# Side-chain swaps in an antibody against a ChrR cupin-like protein

The target is a ChrR cupin-like domain-containing protein from Bacillales, possibly a single domain of it.

Target sequence: MTRPEIEFTHFEEFEAEQIPGSTKGRTQRVISKDEETGDFVRVSEFPPGVDTSEEGVQVHDYWEELYIIEGSVIDLELNKEFTAGMVASRPPGMKHGPWKSPNGCKMFEVVYYK

Starting antibody Fv, with heavy chain (HC) and light chain (LC) each numbered sequentially: VH: QVQLVQSGAEVKKPGSSVKVSCKASGGAYRVRVISWVRQAPGQGLEWMGWINRVIQITNYAQKFQGRVIITADESSNTAYMELNSLKSEDTAVYYCAKLMFPPGLPARFYNLLPFDIWGQGTMVTVSS VL: DIVLTQTPLSLPVSLGDQASISCRSSQSLLYDDGNTYLHWYLQKPGQSPKLLIYKVSNRASGVPDRFSGSGSGTDFTLKISRVEAEDLGVYFCSQSIHKYPVTFGAGTKLELK

Structure prediction before any mutation:
Amino acid sequence: MTRPEIEFTHFEEFEAEQIPGSTKGRTQRVISKDEETGDFVRVSEFPPGVDTSEEGVQVHDYWEELYIIEGSVIDLELNKEFTAGMVASRPPGMKHGPWKSPNGCKMFEVVYYK
Amino acid sequence: QVQLVQSGAEVKKPGSSVKVSCKASGGAYRVRVISWVRQAPGQGLEWMGWINRVIQITNYAQKFQGRVIITADESSNTAYMELNSLKSEDTAVYYCAKLMFPPGLPARFYNLLPFDIWGQGTMVTVSS
Amino acid sequence: DIVLTQTPLSLPVSLGDQASISCRSSQSLLYDDGNTYLHWYLQKPGQSPKLLIYKVSNRASGVPDRFSGSGSGTDFTLKISRVEAEDLGVYFCSQSIHKYPVTFGAGTKLELK
Repeated sequence: MTRPEIEFTHFEEFEAEQIPGSTKGRTQRVISKDEETGDFVRVSEFPPGVDTSEEGVQVHDYWEELYIIEGSVIDLELNKEFTAGMVASRPPGMKHGPWKSPNGCKMFEVVYYK
Repeated sequence: QVQLVQSGAEVKKPGSSVKVSCKASGGAYRVRVISWVRQAPGQGLEWMGWINRVIQITNYAQKFQGRVIITADESSNTAYMELNSLKSEDTAVYYCAKLMFPPGLPARFYNLLPFDIWGQGTMVTVSS
Repeated sequence: DIVLTQTPLSLPVSLGDQASISCRSSQSLLYDDGNTYLHWYLQKPGQSPKLLIYKVSNRASGVPDRFSGSGSGTDFTLKISRVEAEDLGVYFCSQSIHKYPVTFGAGTKLELK
């Protein structure tokens, strides 16, 4: 199954859903998904006040490319705040988080399993 | 058309060890997490643990902690389950199974997913 | 650990019958992400288990629509609208909720009368 053609479309037209396995109200809007490879593109959101401390430091087996659209997140292990315009490129096994986002955060993300 | 093919049946004495292999083919990139589940004769299924082959992280059921070692060889697309200090109660069919792909989850949440492809099973008999 | 209790343990049927299998969990399988982590497997005679239904009601790839799952919280049901010969075997429910080891029900044997 091939991915659909999608021309410029406001991301809010895609349905918001809770991120599987997340306990803190984080949401995602999946823009494009390849069912064969598992790769996908999403806009994700930390609602204001999110704190993922109890989820601990995270690691996953996929590549993740991120761009912060608006707001910020605080990495609680690094004690550093990351804000709009910043990017991250995470290879499989890279440790990250846990996070706080007092004022909320919205990110564009590309996930691929390469 | 992912397939998991396990090593053949084994007969072991109490106190010895067994190592069962599970080779992935037909789309091995989709086989990220291998779980091991056993079924004693006339009984139900018992989860033993899993390994994520990509990042080499393991998680063992408490009952088997200290006796089971799960490993993976990326070059051969093969996972292994070694069970030590065998007892007659360990007589069972041992299955490997892959977690449903694509999970999209952090490693700590991998056991939230079902097992969609199972190996054929390996009978291990422990008798004196 | 979370205990899953299946009823009945044996379900004799005639081909074409509707069948219904119950699974009850010792605690809620609804997780904080809004998902309920209850799954169903079929083990046909002489074969390994095969995934039928995941997260209560989602059919796995290639599973016919005569299989349906329902339930919430602690009580779950698998239904087969018209039993066919290839449906015979042992049905297991399973849970995989976060922070608990994976557990399985004892199984329900679907067999001919």

Every structure and outcome here is computed, and none has been confirmed by experiment.

## 1. HC Ile57 to Thr

HC Ile57, in CDR-H2, rests against target Val59. The predicted effect of swapping it for Thr is that binding gets much weaker, so the starting design remains the running best.

The variant cannot be placed on the target with confidence. Thr is smaller and more polar than Ile and may cover the greasy valine poorly, though that hardly explains so large a loss.

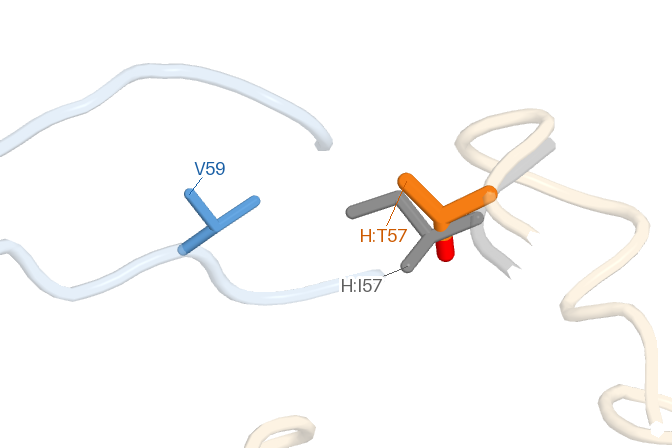
HC Ile57 to Thr beside target Val59, with the old side chain gray, the new one orange and target residues blue. Only one of the repeated predictions is pictured each time, with dashes for its possible hydrogen bonds; a bond that most other predictions lack is treated as absent in the text.

## 2. HC Arg108 to Ile

HC Arg108, in CDR-H3, lies against target Glu55 and hydrogen-bonds to its backbone. With Ile here, modelled binding shows a gain, and this variant becomes the running best.

Ile keeps the packing without the hydrogen bond, while LC Tyr31 gains a bond to the backbone of target Gly21. Arg had no salt bridge with the glutamate, so a shorter side chain may fit more easily at little cost.

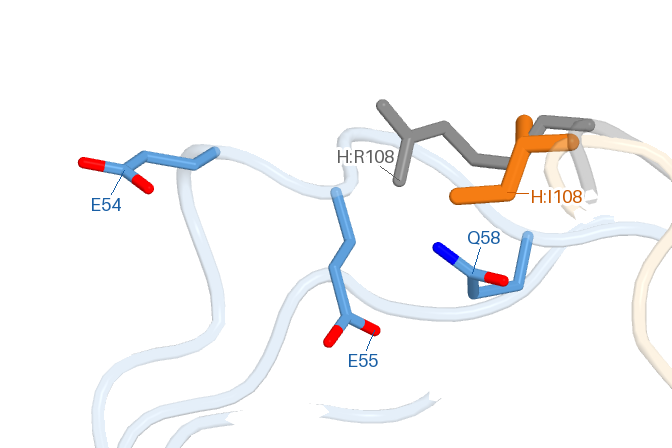
HC Arg108 to Ile with target Glu54, Glu55 and Gln58.

## 3. HC Leu105 to Lys

HC Leu105, in CDR-H3, only grazes target Pro20, His60 and Tyr62. If it becomes Lys, the complex is predicted to form less readily, and the swap is dropped.

Lys brushes the same residues, so the contacts reveal little. Perhaps its charge is poorly accommodated among these rings, with no acidic partner.

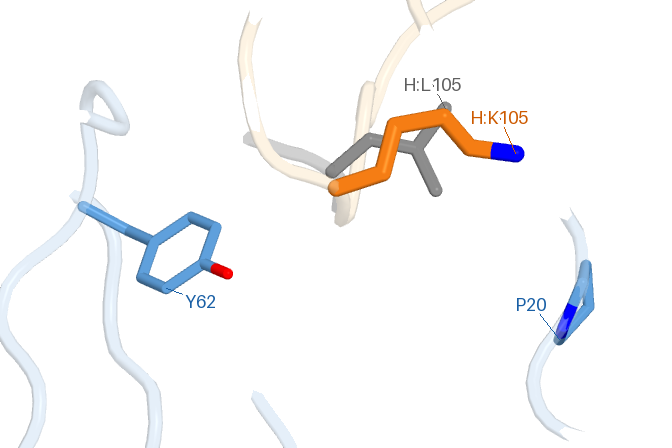
HC Leu105 to Lys with target Pro20 and Tyr62.

## 4. LC Asp32 to Leu and LC Asp33 to Asn

Both positions are in CDR-L1. LC Asp32 touches target Thr23 and hydrogen-bonds through its backbone to target Gln18. LC Asp33 sits against target Pro20 and Gly21, bonding to the glycine's backbone. When both swaps are modelled, the complex is greatly destabilized, and neither is kept.

Leu retains only the Thr23 contact, and Asn barely reaches the target loop. Losing the polar attachments probably loosens this edge, but the two swaps cannot be judged separately.

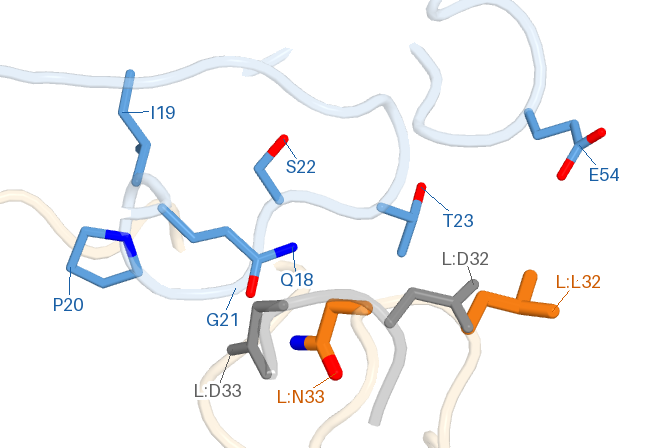
LC Asp32 to Leu and LC Asp33 to Asn along the target stretch from Gln18 to Thr23.

## 5. HC Pro102 to Ser

HC Pro102, in CDR-H3, packs against target Gly38 and Tyr113. For the Ser variant, the prediction is essentially no change from the running best, which keeps its Pro.

Ser scarcely touches Tyr113, but neighbouring HC Pro103 trades that tyrosine for target Gly38 and Phe40. The loop seems able to compensate by repacking.

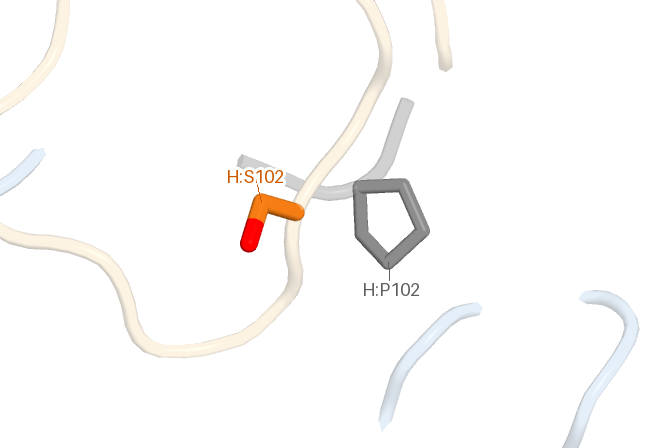
HC Pro102 to Ser, with the old binder laid onto the new pose and no target residue near enough to draw.

## 6. HC Arg32 to Ile and LC Asp33 to Thr

HC Arg32, in CDR-H1, forms a salt bridge with target Asp61 and hydrogen-bonds to its backbone. LC Asp33 holds the target's Pro20 and Gly21. These swaps are predicted to give far weaker binding, and the running best stands.

No reliable pose emerges. Ile cannot make the salt bridge, which is a plausible cause, but LC Asp33 has now been replaced in two heavy losses and may share responsibility.

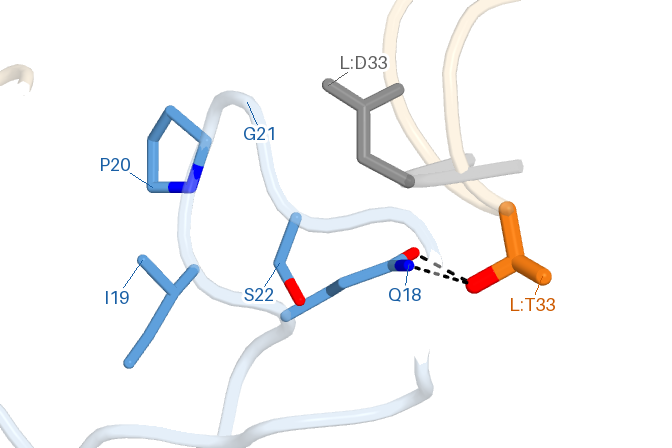
LC Asp33 to Thr near target Gln18, Pro20 and Gly21.

## 7. HC Tyr29 to Phe and HC Leu112 to Trp

HC Tyr29, in CDR-H1, hydrogen-bonds to the backbone of target Thr37 and leans on target Tyr113. HC Leu112, in CDR-H3, just brushes target Gly21. Computed binding for this variant shows a loss relative to the running best, so both swaps are discarded.

Phe, lacking the hydroxyl, hardly touches Thr37. Trp packs onto Gly21, but LC Tyr31 loses its bond to that glycine. Either the missing hydroxyl or crowding by Trp could be responsible.

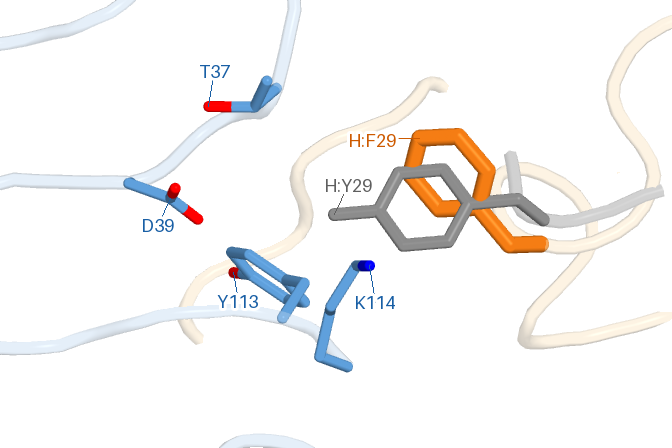
HC Tyr29 to Phe with target Thr37, Asp39, Tyr113 and Lys114.

## 8. HC Pro106 to Asp

HC Pro106, in CDR-H3, rests on target Gln58. If it becomes Asp, the complex is expected to form more readily, making this variant the running best.

Asp keeps the packing and adds a hydrogen bond to Gln58, while the backbone of HC Gly104 gains one to target Tyr62. A carboxylate can accept a bond from glutamine's amide, and removing the proline ring may also let the loop settle.

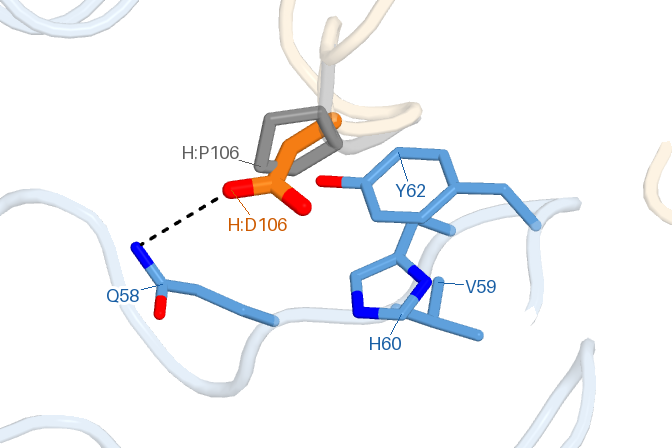
HC Pro106 to Asp with target Gln58, Val59, His60 and Tyr62.

## 9. HC Asn52 to Asp and HC Phe115 to Met

HC Asn52, in CDR-H2, packs against target Asp61 and hydrogen-bonds to it. HC Phe115, in CDR-H3, has no consistent target contact. Modelled together, the swaps strongly destabilize the complex, and neither is carried forward.

There is no trustworthy pose to inspect. Asp could bring like charges together, or Met could weaken the support at the base of CDR-H3. This variant alone cannot tell these apart.

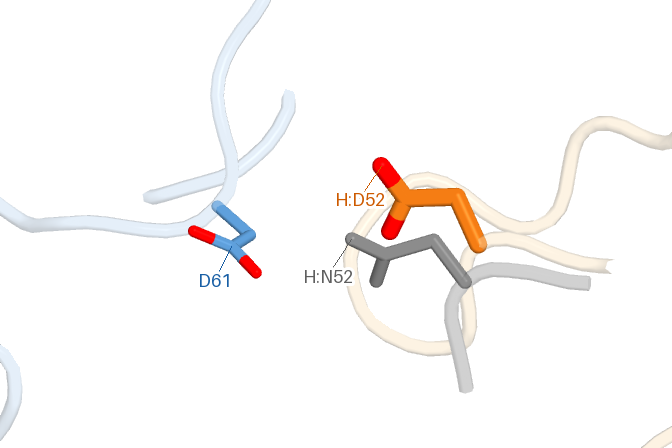
HC Asn52 to Asp beside target Asp61, with the variant laid onto the earlier design's pose.

## 10. HC Arg30 to Tyr and HC Ile108 to Asn

HC Arg30, in CDR-H1, hydrogen-bonds to the backbone of target Glu36, and HC Ile108 lies against target Glu55. The prediction for this pair is an improvement, and both swaps join the running best.

Tyr preserves the backbone bond and adds packing on Glu36. Asn replaces packing with a hydrogen bond to Glu55, offering polarity in a compact side chain. Either or both could supply the gain.

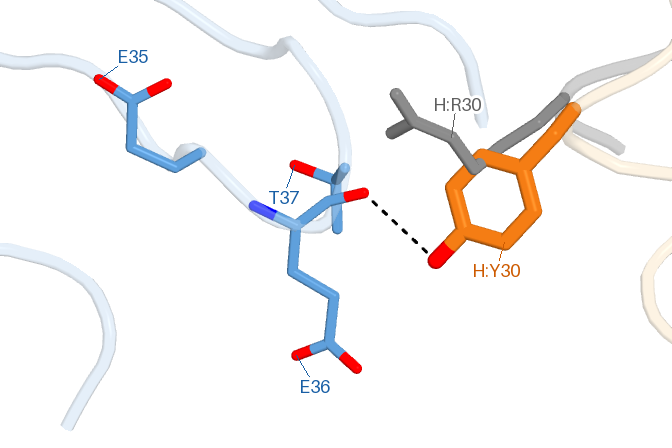
HC Arg30 to Tyr with target Glu35, Glu36 and Thr37.

## 11. HC Asn52 to Asp and HC Pro102 to Asn

HC Asn52 still bonds to target Asp61, while HC Pro102 now only skims target Tyr113. The predicted effect of these swaps is stronger binding, and the running best takes both.

Asp52 packs on Asp61 despite their like charges, and Asn102 stays peripheral. HC Asp106 picks up packing on target His60 and a hydrogen bond to target Tyr62, so the gain may come from CDR-H3 adjusting. Neither swap can claim it alone. Since Asp52 is tolerated here, suspicion in variant 9 shifts toward HC Met115, although the backgrounds differ.

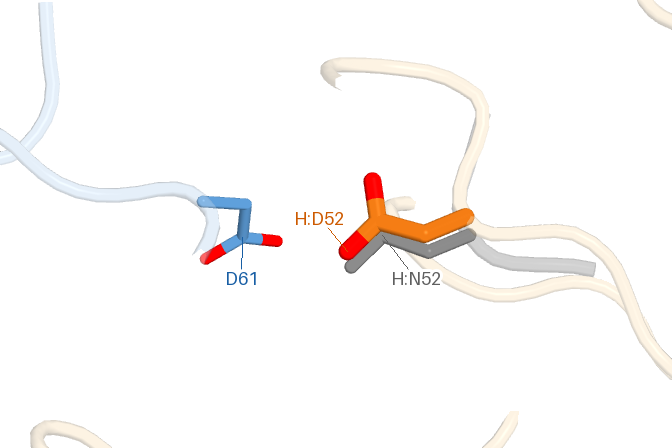
HC Asn52 to Asp next to target Asp61.

## 12. HC Asp52 to Tyr

HC Asp52 presses against the similarly charged target Asp61. For the Tyr variant, predicted binding falls far below the running best, so Asp stays.

Tyr removes the charge conflict and hydrogen-bonds to Asp61. However, HC Arg32 loses its packing and backbone bond there, and HC Asp106 loses its bond to target Gln58. The bulky ring probably displaces interactions worth more than the one it adds.

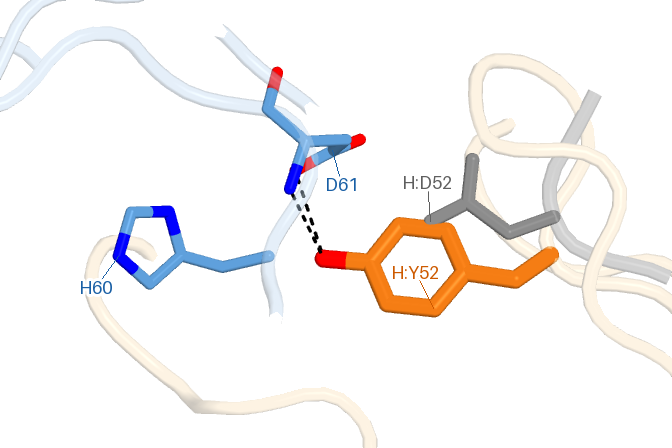
HC Asp52 to Tyr with target His60 and Asp61.

## 13. HC Asp52 to Lys and LC Tyr31 to Asn

HC Asp52 adjoins target Asp61. LC Tyr31, in CDR-L1, bonds to the backbone of target Gly21 and packs on target Thr23. With both swaps, the complex is predicted to form much less readily, and the running best is unchanged.

Despite its complementary charge, Lys makes no lasting target contact, and HC Arg32 again loses its packing and backbone bond at Asp61. Asn barely reaches Gly21. HC 52 may need a short side chain, though the LC swap could also account for the loss.

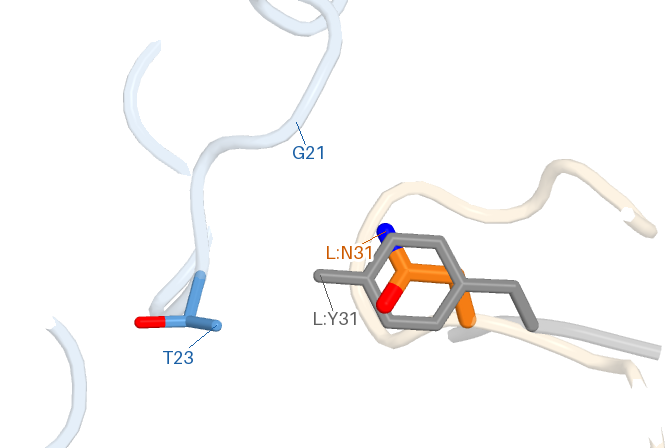
LC Tyr31 to Asn with target Gly21 and Thr23.

## 14. HC Asn108 to Arg

HC Asn108 hydrogen-bonds to the backbones of target Glu55 and Val57. When the original Arg is modelled back in, the complex is severely destabilized, so Asn is retained.

The variant yields no confident placement. Together with variant 2, this suggests that Arg is too long for the site, even with acidic target residues nearby.

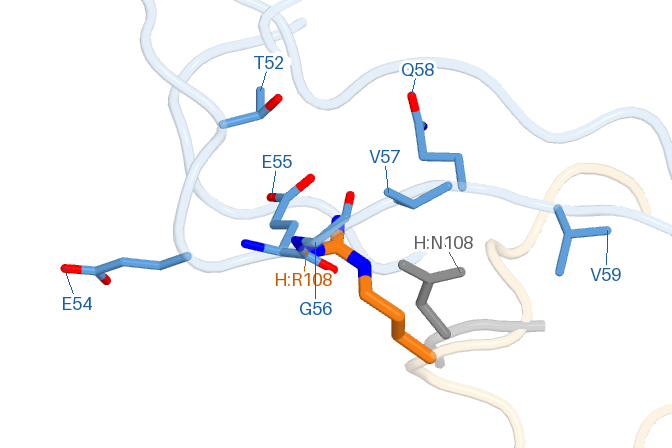
HC Asn108 to Arg near target Glu55, Val57 and Gln58, with the variant laid onto the earlier design's pose.

## The final design and what the target wants

The overall best is variant 11, with a confidently modelled interface and far better predicted binding than the start. It carries HC Tyr30, Asp52, Asn102, Asp106 and Asn108, with the LC unchanged.

Final sequence: VH: QVQLVQSGAEVKKPGSSVKVSCKASGGAYYVRVISWVRQAPGQGLEWMGWIDRVIQITNYAQKFQGRVIITADESSNTAYMELNSLKSEDTAVYYCAKLMFNPGLDANFYNLLPFDIWGQGTMVTVSS VL: DIVLTQTPLSLPVSLGDQASISCRSSQSLLYDDGNTYLHWYLQKPGQSPKLLIYKVSNRASGVPDRFSGSGSGTDFTLKISRVEAEDLGVYFCSQSIHKYPVTFGAGTKLELK

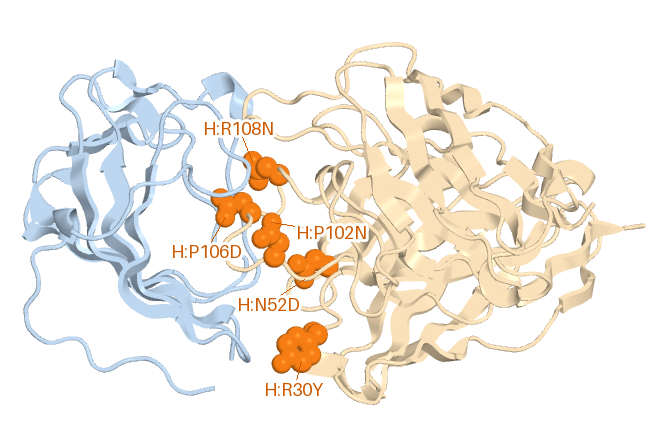
The final complex, with the target pale blue, the binder pale orange and side chains that differ from the start as orange spheres.

The predictions favor a binder centred on the target stretch from Glu55 to Tyr62. Target Asp61 takes a salt bridge from HC Arg32 and a hydrogen bond from HC Tyr110, with a short residue, Asp or Asn, alongside at HC 52. Compact polar side chains suit CDR-H3: Asp at HC 106 for target Gln58 and Tyr62, and Asn at HC 108 for the target backbone. Hydrophobic residues are favored at HC 57 and 105, whereas HC 102 tolerates small polar ones.

At the edges, the favored design has tyrosines at HC 29 and 30 against target Glu36 and Thr37, and keeps LC Tyr31, Asp32 and Asp33 by the target's Gly21 loop. The evidence for these comes from paired swaps and is less certain.

The predictions argue against Thr at HC 57, bulk at HC 52, Lys at HC 105 and Arg at HC 108. Above all, they discourage adding a long, positively charged side chain simply because the nearby target surface is acidic.